# Mutating a minibinder against an ERAP1-like domain

The target is a bacterial ERAP1-like C-terminal domain-containing protein.

Target sequence: MVAGLPLSEADRIALVSGLALRGVEGSERRLDEQEGDIENADRLARFRFIRPSLSQSREAREALFMSFTDVENRAIEPWVLEAMDNLHSPLRGGSSQLIRPALDLLQEIQETGDIFFPGRWLDATIGGYQSEEAAREVRNFLIDNPELSIRLRNKVLQSADHLLRLNPQN

Starting minibinder: MSDEEEIRRIIETARYVVLVPRIPGDPDHALVIYVDESGELKWAPIRREIALRYRDEILRKFGVDFPVLSD

The predicted pose of the binder on its target:
């Protein structure tokens, strides 16, 4: 029963979300209860938007990501970035299958979003990984896209600097 | 049951534990939030000095780095 917990509404949301990211049993029930308990309308709308990113269902998480291929679904960039952080969270071991699709959107993200959005999109996509697999995905993207502008290429390399240093090529 | 016995039992049996080092309005206690063996979310106020002695063990076993919840 989360409602009796001596925490603010925002802190309760953070707790329930963190438990979901870590895969602690009962997460869907706790998310349902939290959604029903949120009184602030803006906070509720944000929670509903982000909630599929917290799902234990790979299908639900991937469906949310795929919705971001539509520019209308990216209108509230801070909510999109929070969802992307959850999708790629190291707390769940990431979602490495979503790295390449997120990188493939980079050009459209640059063309349709806030001037800072591409860098933040990249940080949300790459920043939580340390694995060789993730490093390989970034390198393969760069190889496959030689026409990527130097500005965007440098943004990718900047966001991936830690990852590539942890996983040097032979 | 003493606070020491209670926090040890929680750490030994819970599926997950989060330590909130300070409860707003109650400076003498930390809040131990946990998911019990049945998956139910529970919490216990534990004297702060006692709870903090177990902070490193909780972090090692559960790997929790939640943001500091309300001060």
């Amino acid at each position: 029963m989360v409602a009796g917990l001596p925490l603010s509404e925002a802190d309760r949301i953070a707790l329930v979300s963190g438990l979901a990211l870590r895969g602690v049993e009962g997460s869907e029930r706790r998310l349902d209860e939290q959604e029903g308990d949120i009184e602030n309308a803006d906070r509720l709308a944000r929670f509903r938007f982000i909630r599929p990113s917290l799902s234990q269902s790979r299908e639900a998480r991937e469906a949310l990501f795929m919705s971001f291929t539509d520019v209308e679904n990216r209108a509230i960039e801070p909510w999109v970035l929070e969802a992307m952080d959850n999708l790629h969270s190291p707390l769940r071991g990431g979602s490495s299958q979503l790295i390449r699709p997120a990188l493939d959107l980079l050009q459209e993200i640059q063309e349709t979003g806030d001037i800072f959005f591409p860098g933040r999109w990249l940080d949300a996509t790459i920043g939580g990984y340390q694995s060789e697999e993730a490093a390989r995905e970034v390198r393969n993207f760069l190889i496959d896209n030689p026409e990527l502008s130097i500005r965007l290429r440098n943004k990718v390399l900047q966001s991936a600097d830690h990852l590539l240093r942890l996983n040097p090529q032979n | 049951m003493s606070d020491e016995e209670e926090i040890r039992r929680i750490i030994e049996t819970a599926r997950y534990v989060v330590l909130v080092p300070r409860i707003p309005g109650d400076p003498d206690h930390a809040l131990v939030i946990y998911v019990d063996e049945s998956g139910e979310l529970k919490w216990a106020p534990i004297r702060r000095e006692i709870a903090l002695r177990y902070r490193d063990e909780i972090l090692r076993k559960f790997g929790v780095d939640f943001p500091v919840l309300s001060d």

All structures and binding effects described here were computed, and none was measured.

## The binder's sheet

The first design made four mutations in the starting binder, which served as the template: Ile33→Leu, Glu40→Asp, Leu41→Tyr and Val64→Glu. Ile33, on strand 2, had rested against the target's Leu5 and Leu15. On strand 3, Glu40 had formed a salt bridge with the target's Arg29, and Leu41 had lain against its Arg30. Val64, in a loop, had grazed the target's Arg22.

The design ranked far lower, and its position on the target could not be predicted reliably. Reshaping two hydrophobic side chains while shortening a salt-bridging one may have spoiled the fit, but the effects could not be separated.

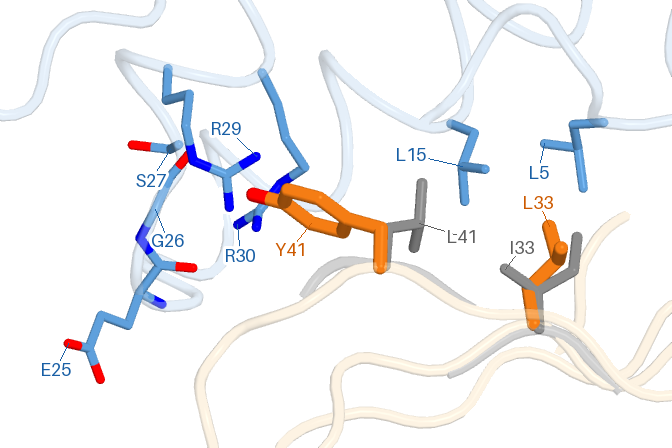
Leu41→Tyr and Ile33→Leu are overlaid on the template's pose near the target's Leu5, Leu15 and Arg30, with old side chains gray, new ones orange and target residues blue. Dashes in these pictures mark polar contacts in a single prediction; the description keeps to bonds found in a majority of the models.

Leu69→Val shortened a strand 4 side chain that had leaned on the target's Asp11. The ranking was essentially unchanged, and the template was kept. Valine only brushed Asp11, while the binder's Phe66 gained contact with the target's Ala14 and lost it with Gly18. A nonpolar contact with a charged residue was probably worth little to begin with.

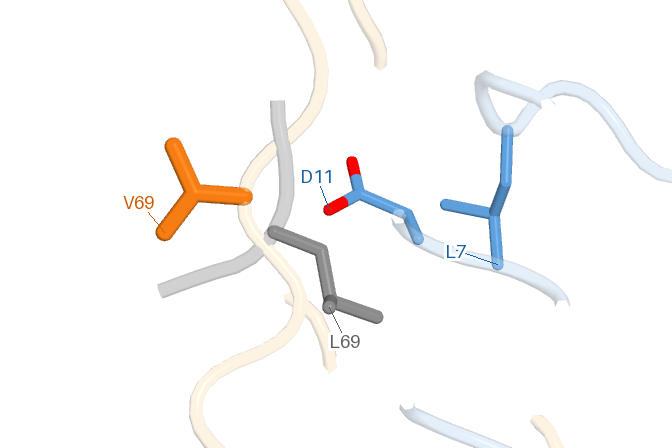
Leu69→Val is shown beside the target's Leu7 and Asp11.

The next design combined Leu31→Met, Gly39→Tyr, Leu41→Glu and Leu69→Gln. Leu31, on strand 2, had touched the target's Pro6, and the backbone of Gly39, on strand 3, had hydrogen-bonded to its Arg29 and Arg30. Leu41 and Leu69 had met the target's Arg30 and Asp11, respectively.

This combination ranked far below the template, with no dependable binding mode. Glycine permits close approaches and backbone angles that tyrosine does not, and glutamate is costly to bury, so either could have contributed.

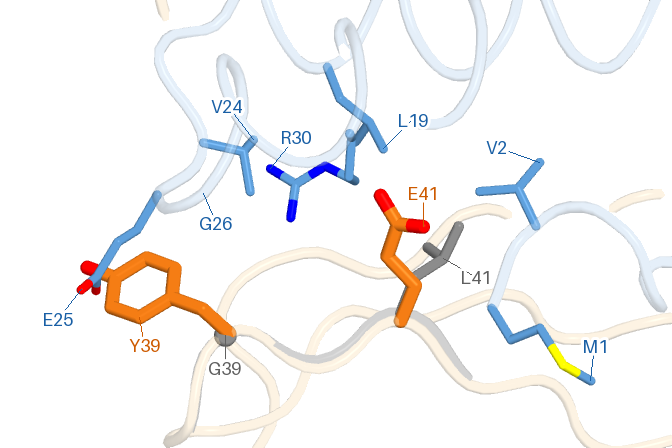
Leu41→Glu and Gly39→Tyr are overlaid on the template's pose near the target's Val2, Leu19 and Arg30.

Phe66→Leu removed a strand 4 ring that had spread across the target's helical residues Leu15, Gly18 and Arg22. It ranked about level with the template and was not adopted. Leucine kept only the contact with Leu15, which suggested that the ring's wider reach added little to predicted binding.

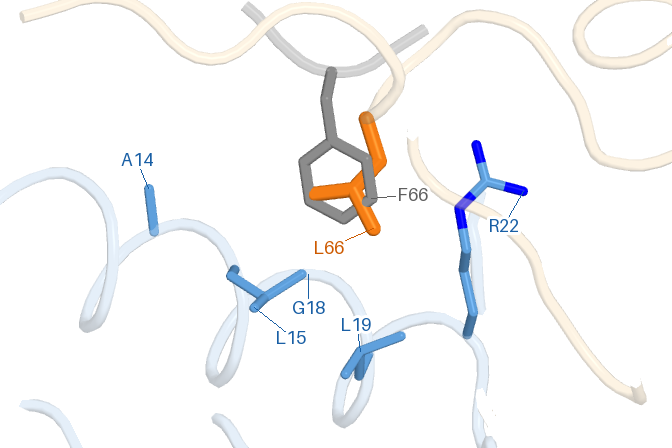
Phe66→Leu is shown against the target's Leu15, Gly18 and Arg22.

Arg15→Tyr, Leu41→Tyr, Asp65→Asn and Phe66→Ile were then made together. The binder's Arg15, on strand 1, had formed a salt bridge with the target's Glu25, and the loop residue Asp65 had skimmed its Arg22. Leu41 had adjoined the target's Arg30, and Phe66 had covered its helix around Gly18.

The result ranked much lower, and the complex was left uncertain. Losing the salt bridge may have mattered, although replacement of Leu41 was also the common thread among the steep drops so far.

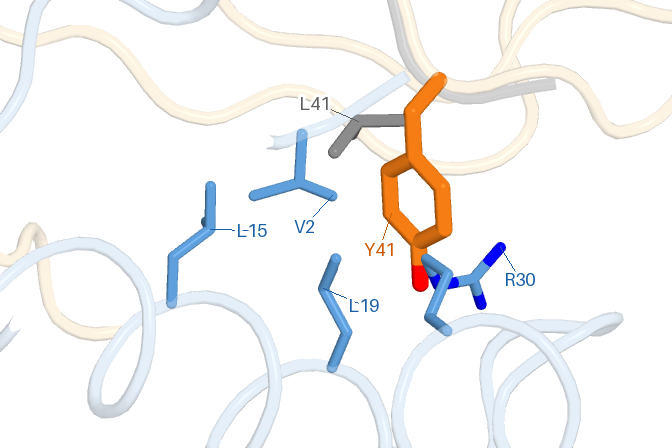
Leu41→Tyr is overlaid on the template's pose among the target's Val2, Leu15, Leu19 and Arg30.

## Around the target's Arg22

Another design carried Ser2→Glu, Tyr16→Asn, Ile58→Val and Leu69→Phe. Ser2, near the binder's N-terminus, and Ile58, in its second helix, had made no lasting contact with the target, whereas Leu69 had touched its Asp11. Tyr16, on strand 1, had nestled against the target's Leu19, Arg22 and Val24 and hydrogen-bonded to Arg22.

The design ranked lower and yielded no trustworthy placement. Tyr16→Asn was a plausible cause, since asparagine can hydrogen-bond but cannot cover the same nonpolar surface.

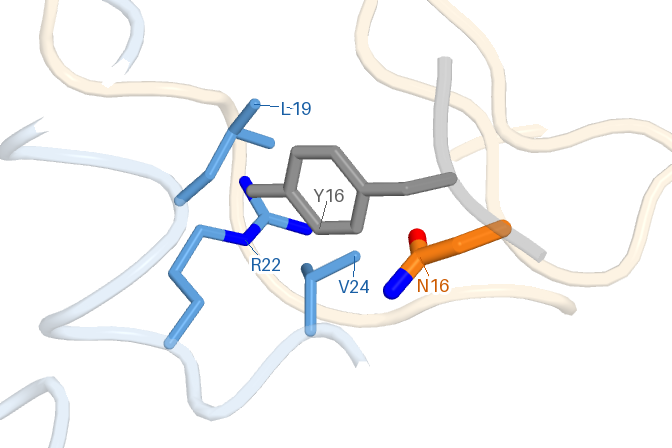
Tyr16→Asn is shown with the target's Leu19, Arg22 and Val24.

Tyr16→Arg changed that position alone, removing the ring that had met the target's Leu19, Arg22 and Val24. It too ranked lower, without a well-defined complex. Tyrosine probably suited this spot because it offers both a broad hydrophobic face and a hydrogen-bonding group. Arginine lacked that face and would also have put a positive charge beside the target's Arg22.

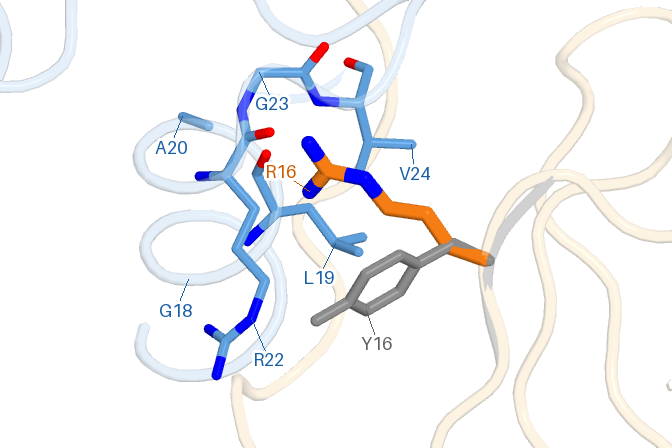
Tyr16→Arg is overlaid on the template's pose near the target's Leu19, Arg22 and Val24.

Phe66→Met put a flexible chain in place of the ring that had touched the target's Leu15, Gly18 and Arg22. The design ranked neither higher nor lower, so phenylalanine stayed. Methionine reached Leu15 and Gly18 but not Arg22. As with leucine, a sizeable hydrophobic side chain against the target's Leu15 appeared to be enough.

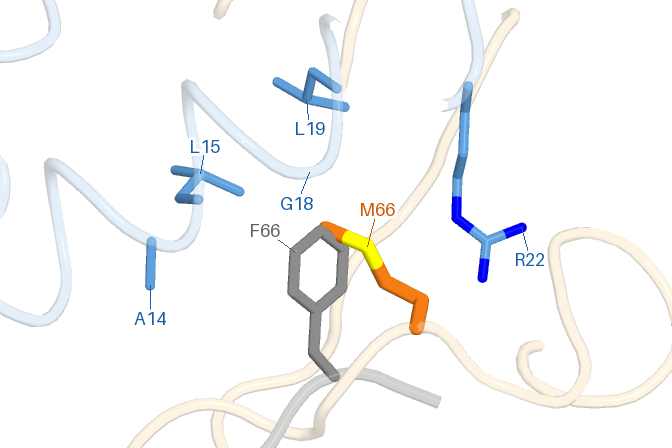
Phe66→Met is shown against the target's Leu15, Gly18 and Arg22.

Val64→Ile enlarged a loop residue that had made glancing contact with the target's Arg22. The ranking held steady, and the mutation was set aside. Isoleucine touched Arg22 just as lightly, so the extra carbon apparently found no useful surface.

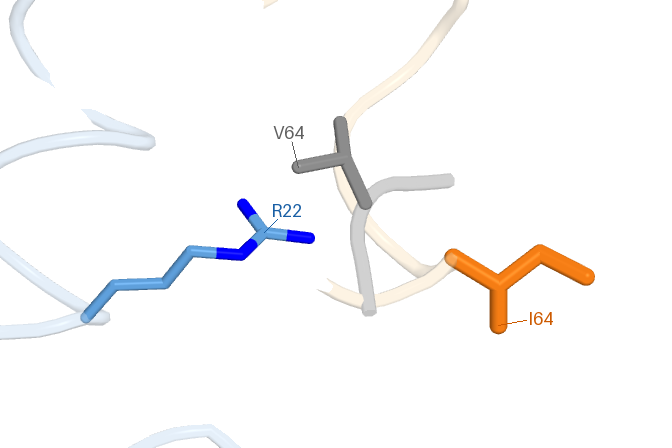
Val64→Ile is shown beside the target's Arg22.

The following design brought together Leu41→Ala, Phe66→Leu, Leu69→Phe and Ser70→Asp. Leu41 had lain by the target's Arg30, Phe66 along its helix around Gly18, and Leu69 against its Asp11. Ser70, in the binder's tail, had hydrogen-bonded to Asp11 through both backbone and side chain.

It ranked far lower, and no convincing arrangement emerged. Phe66→Leu had been tolerated alone, which pointed toward the other mutations. Alanine could have left a cavity at position 41, and aspartate at position 70 would have faced a like charge on the target's Asp11.

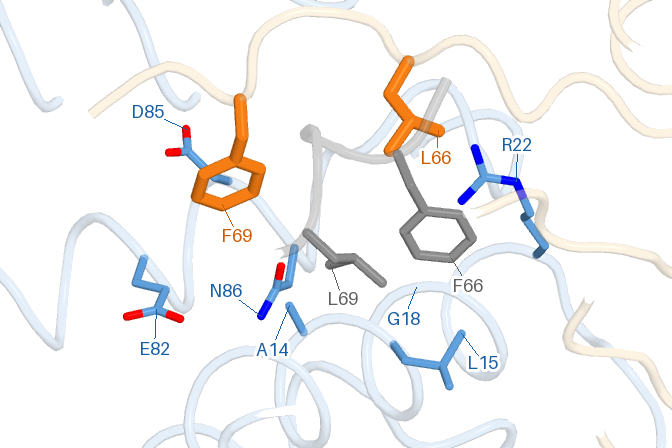
Leu69→Phe and Phe66→Leu are overlaid on the template's pose, with the target's Leu15, Arg22, Glu82 and Asp85 among the residues drawn.

Arg15→Gln, Tyr16→Glu, Phe66→Val and Leu69→Ile altered strands 1 and 4 at once. Arg15 had paired with the target's Glu25, Tyr16 and Phe66 had both touched its Arg22 and nearby residues, and Leu69 had met its Asp11.

The set ranked below the template, and its contacts could not be assigned with confidence. Glutamate might have been expected to attract the target's Arg22, but any such benefit did not offset the combined changes. This was consistent with position 16 needing nonpolar surface more than charge.

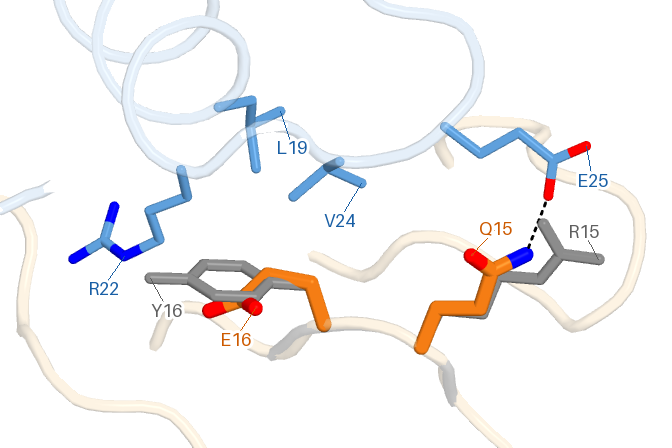
Tyr16→Glu and Arg15→Gln are shown with the target's Leu19, Arg22, Val24 and Glu25.

## Along the target's N-terminal segment

Pro45→Arg changed a strand 3 residue that had made no persistent contact with the target. This design ranked higher and became the template.

Arg45 itself only grazed the target's Pro6, but the binder's nearby Trp43 gained a hydrogen bond to the backbone of the target's Ala3. Proline restricts the backbone and lacks an amide hydrogen, so removing it may have let the strand settle more favorably. The benefit need not have come from arginine's charge.

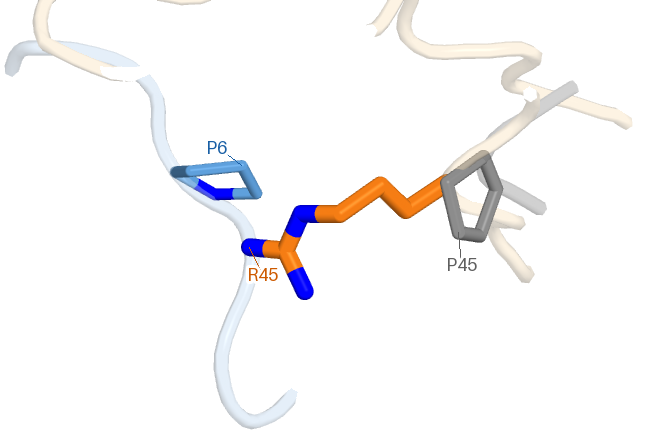
Pro45→Arg is shown beside the target's Pro6.

On this template, Tyr16→Lys, Leu31→Glu, Val64→Glu and Phe66→Ser were combined. Tyr16 had retained its contacts with the target's Leu19, Arg22 and Val24, and Val64 its light touch on Arg22. Leu31 now lay against the target's Leu5, Pro6 and Leu7, while Phe66 covered its Leu15, Gly18, Leu19 and Arg22.

The ranking fell far lower, with no reliable model of the complex. Every mutation swapped a largely nonpolar side chain for a polar or charged one, probably stripping away much of the hydrophobic face.

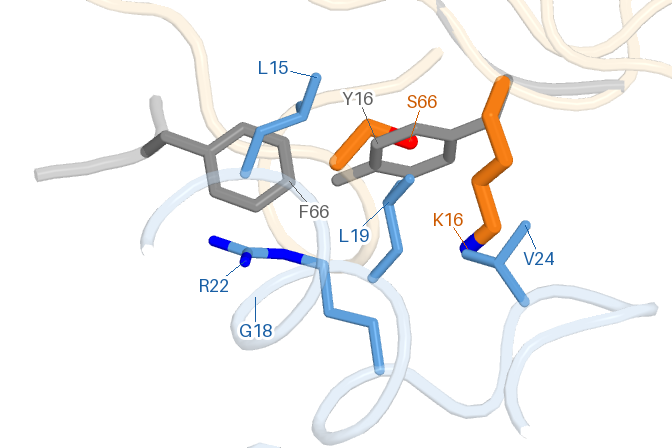
Tyr16→Lys and Phe66→Ser are overlaid on the template's pose near the target's Leu15, Leu19, Arg22 and Val24.

Next came Arg15→Lys, Ile33→Glu, Gly39→Leu and Asp65→Asn. Arg15 had bridged to the target's Glu25, Ile33 had sat against its Leu5 and Leu15, Gly39 had made backbone hydrogen bonds to its Arg29 and Arg30, and Asp65 had brushed its Arg22.

This design ranked far lower and could not be placed with any certainty. The lysine and asparagine mutations were fairly conservative, so a charge between the target's leucines, or added bulk at position 39, seemed the likelier cause.

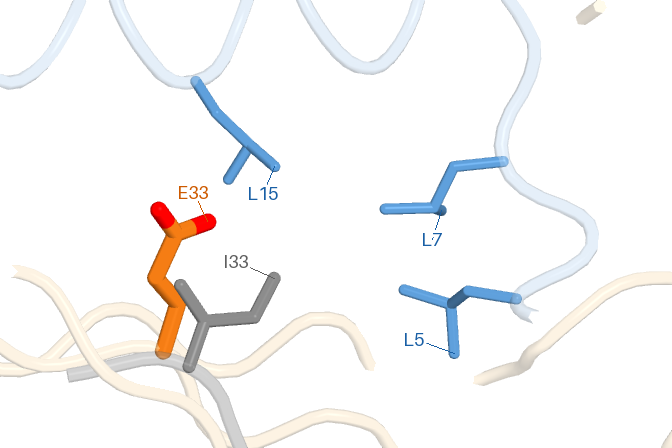
Ile33→Glu is shown among the target's Leu5, Leu7 and Leu15.

Leu41→Thr was made alone, at a residue that in this template touched the target's Val2. It ranked far below the template, leaving the binding mode unresolved. Threonine is shorter and more polar, and probably could not fill the space. With tyrosine, glutamate and alanine also appearing in much lower-ranked combinations, the position seemed to need both leucine's shape and its hydrophobicity.

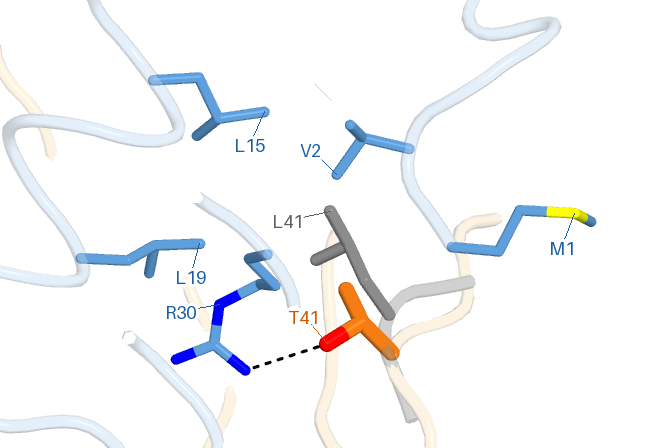
Leu41→Thr is shown with the target's Met1, Val2, Leu15, Leu19 and Arg30.

Leu31→Phe enlarged the side chain lying along the target's Leu5, Pro6 and Leu7. The design ranked much lower, and no credible complex was predicted. Hydrophobicity alone was evidently insufficient, perhaps because the rigid ring could not fit against this loop.

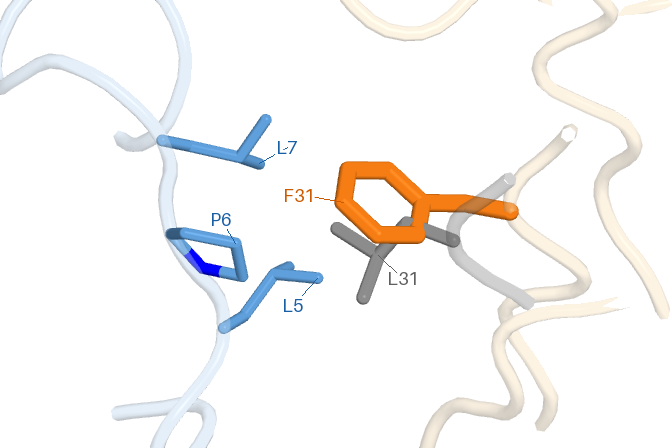
Leu31→Phe is shown against the target's Leu5, Pro6 and Leu7.

## The binder's second helix and adjoining loop

A further design combined Ile58→Leu, Leu59→Arg, Val64→Pro and Pro67→Glu. Ile58 and Leu59, in the second helix, and Pro67, on strand 4, had not consistently touched the target. Val64 had skimmed the target's Arg22.

It ranked far higher and replaced the template. The binder moved on the target: Pro64 accepted a backbone hydrogen bond from the target's Arg22, Glu67 lightly touched that arginine, and the unchanged Asp65 formed a salt bridge with it. The binder's Val20 and Ile33 also reached the target's Leu7, while Leu58 and Arg59 remained out of regular contact.

In exchange, the binder's Arg15 lost its salt bridge with the target's Glu25, Tyr16 left the target's Val24, and Gly39 lost its hydrogen bond to the target's Arg29. Relocating a proline may have shaped the loop to engage Arg22, but no mutation was tested alone, so the credit belonged to the group.

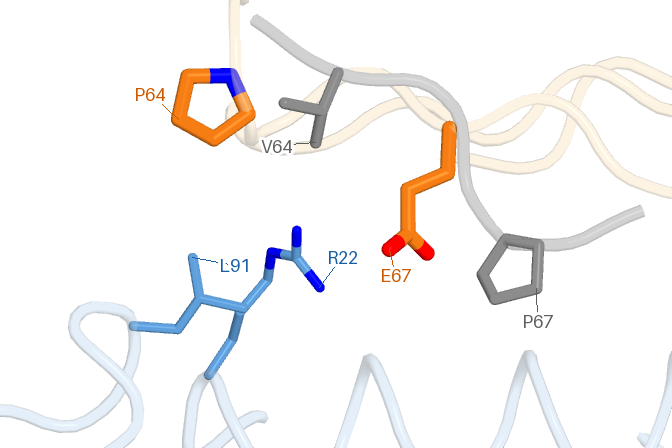
Val64→Pro and Pro67→Glu are shown near the target's Arg22 and Leu91, with the old binder overlaid on the new pose.

## What the target wants from a binder

The best design carried Pro45→Arg, Ile58→Leu, Leu59→Arg, Val64→Pro and Pro67→Glu. It ranked far higher than the starting binder, and its interface was predicted with confidence.

Final minibinder: MSDEEEIRRIIETARYVVLVPRIPGDPDHALVIYVDESGELKWARIRREIALRYRDELRRKFGPDFEVLSD

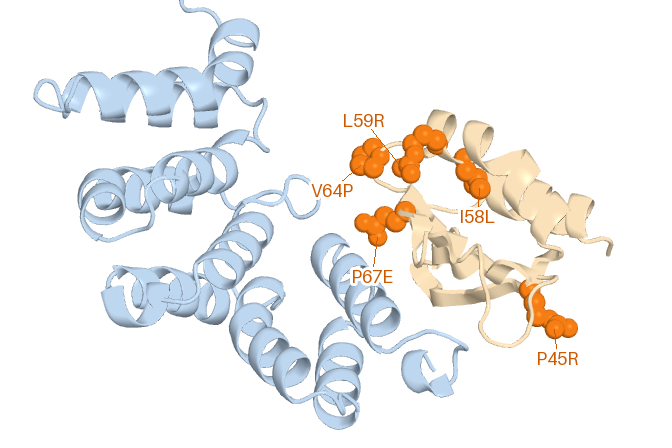
The final complex is shown with the target pale blue, the binder pale orange and the side chains that differ from the start as orange spheres.

The predictions favored a closely fitted hydrophobic face. In the final model, the binder's Leu41 met the target's Met1 and Leu19, Leu31 met its Pro6, and Ile33 met its Leu5, Leu7 and Leu15. The binder's Val20, Ile23, Val35 and Trp43 extended this surface. Single mutations argued against threonine at position 41 and phenylalanine at position 31, while the case against charges on this face came from combinations.

Around the target's Arg22, the predictions favored tyrosine at binder position 16, a backbone acceptor at 64 and an acidic side chain at 65. Ser70 supplied a hydrogen bond to the target's Asp11. There was more latitude at position 66, where leucine or methionine served, and at 69, where valine did. Above all, the predictions favored keeping Tyr16, Leu31 and Leu41, avoiding smaller, bulkier or charged replacements for them, and seeking gains at the edges of the interface.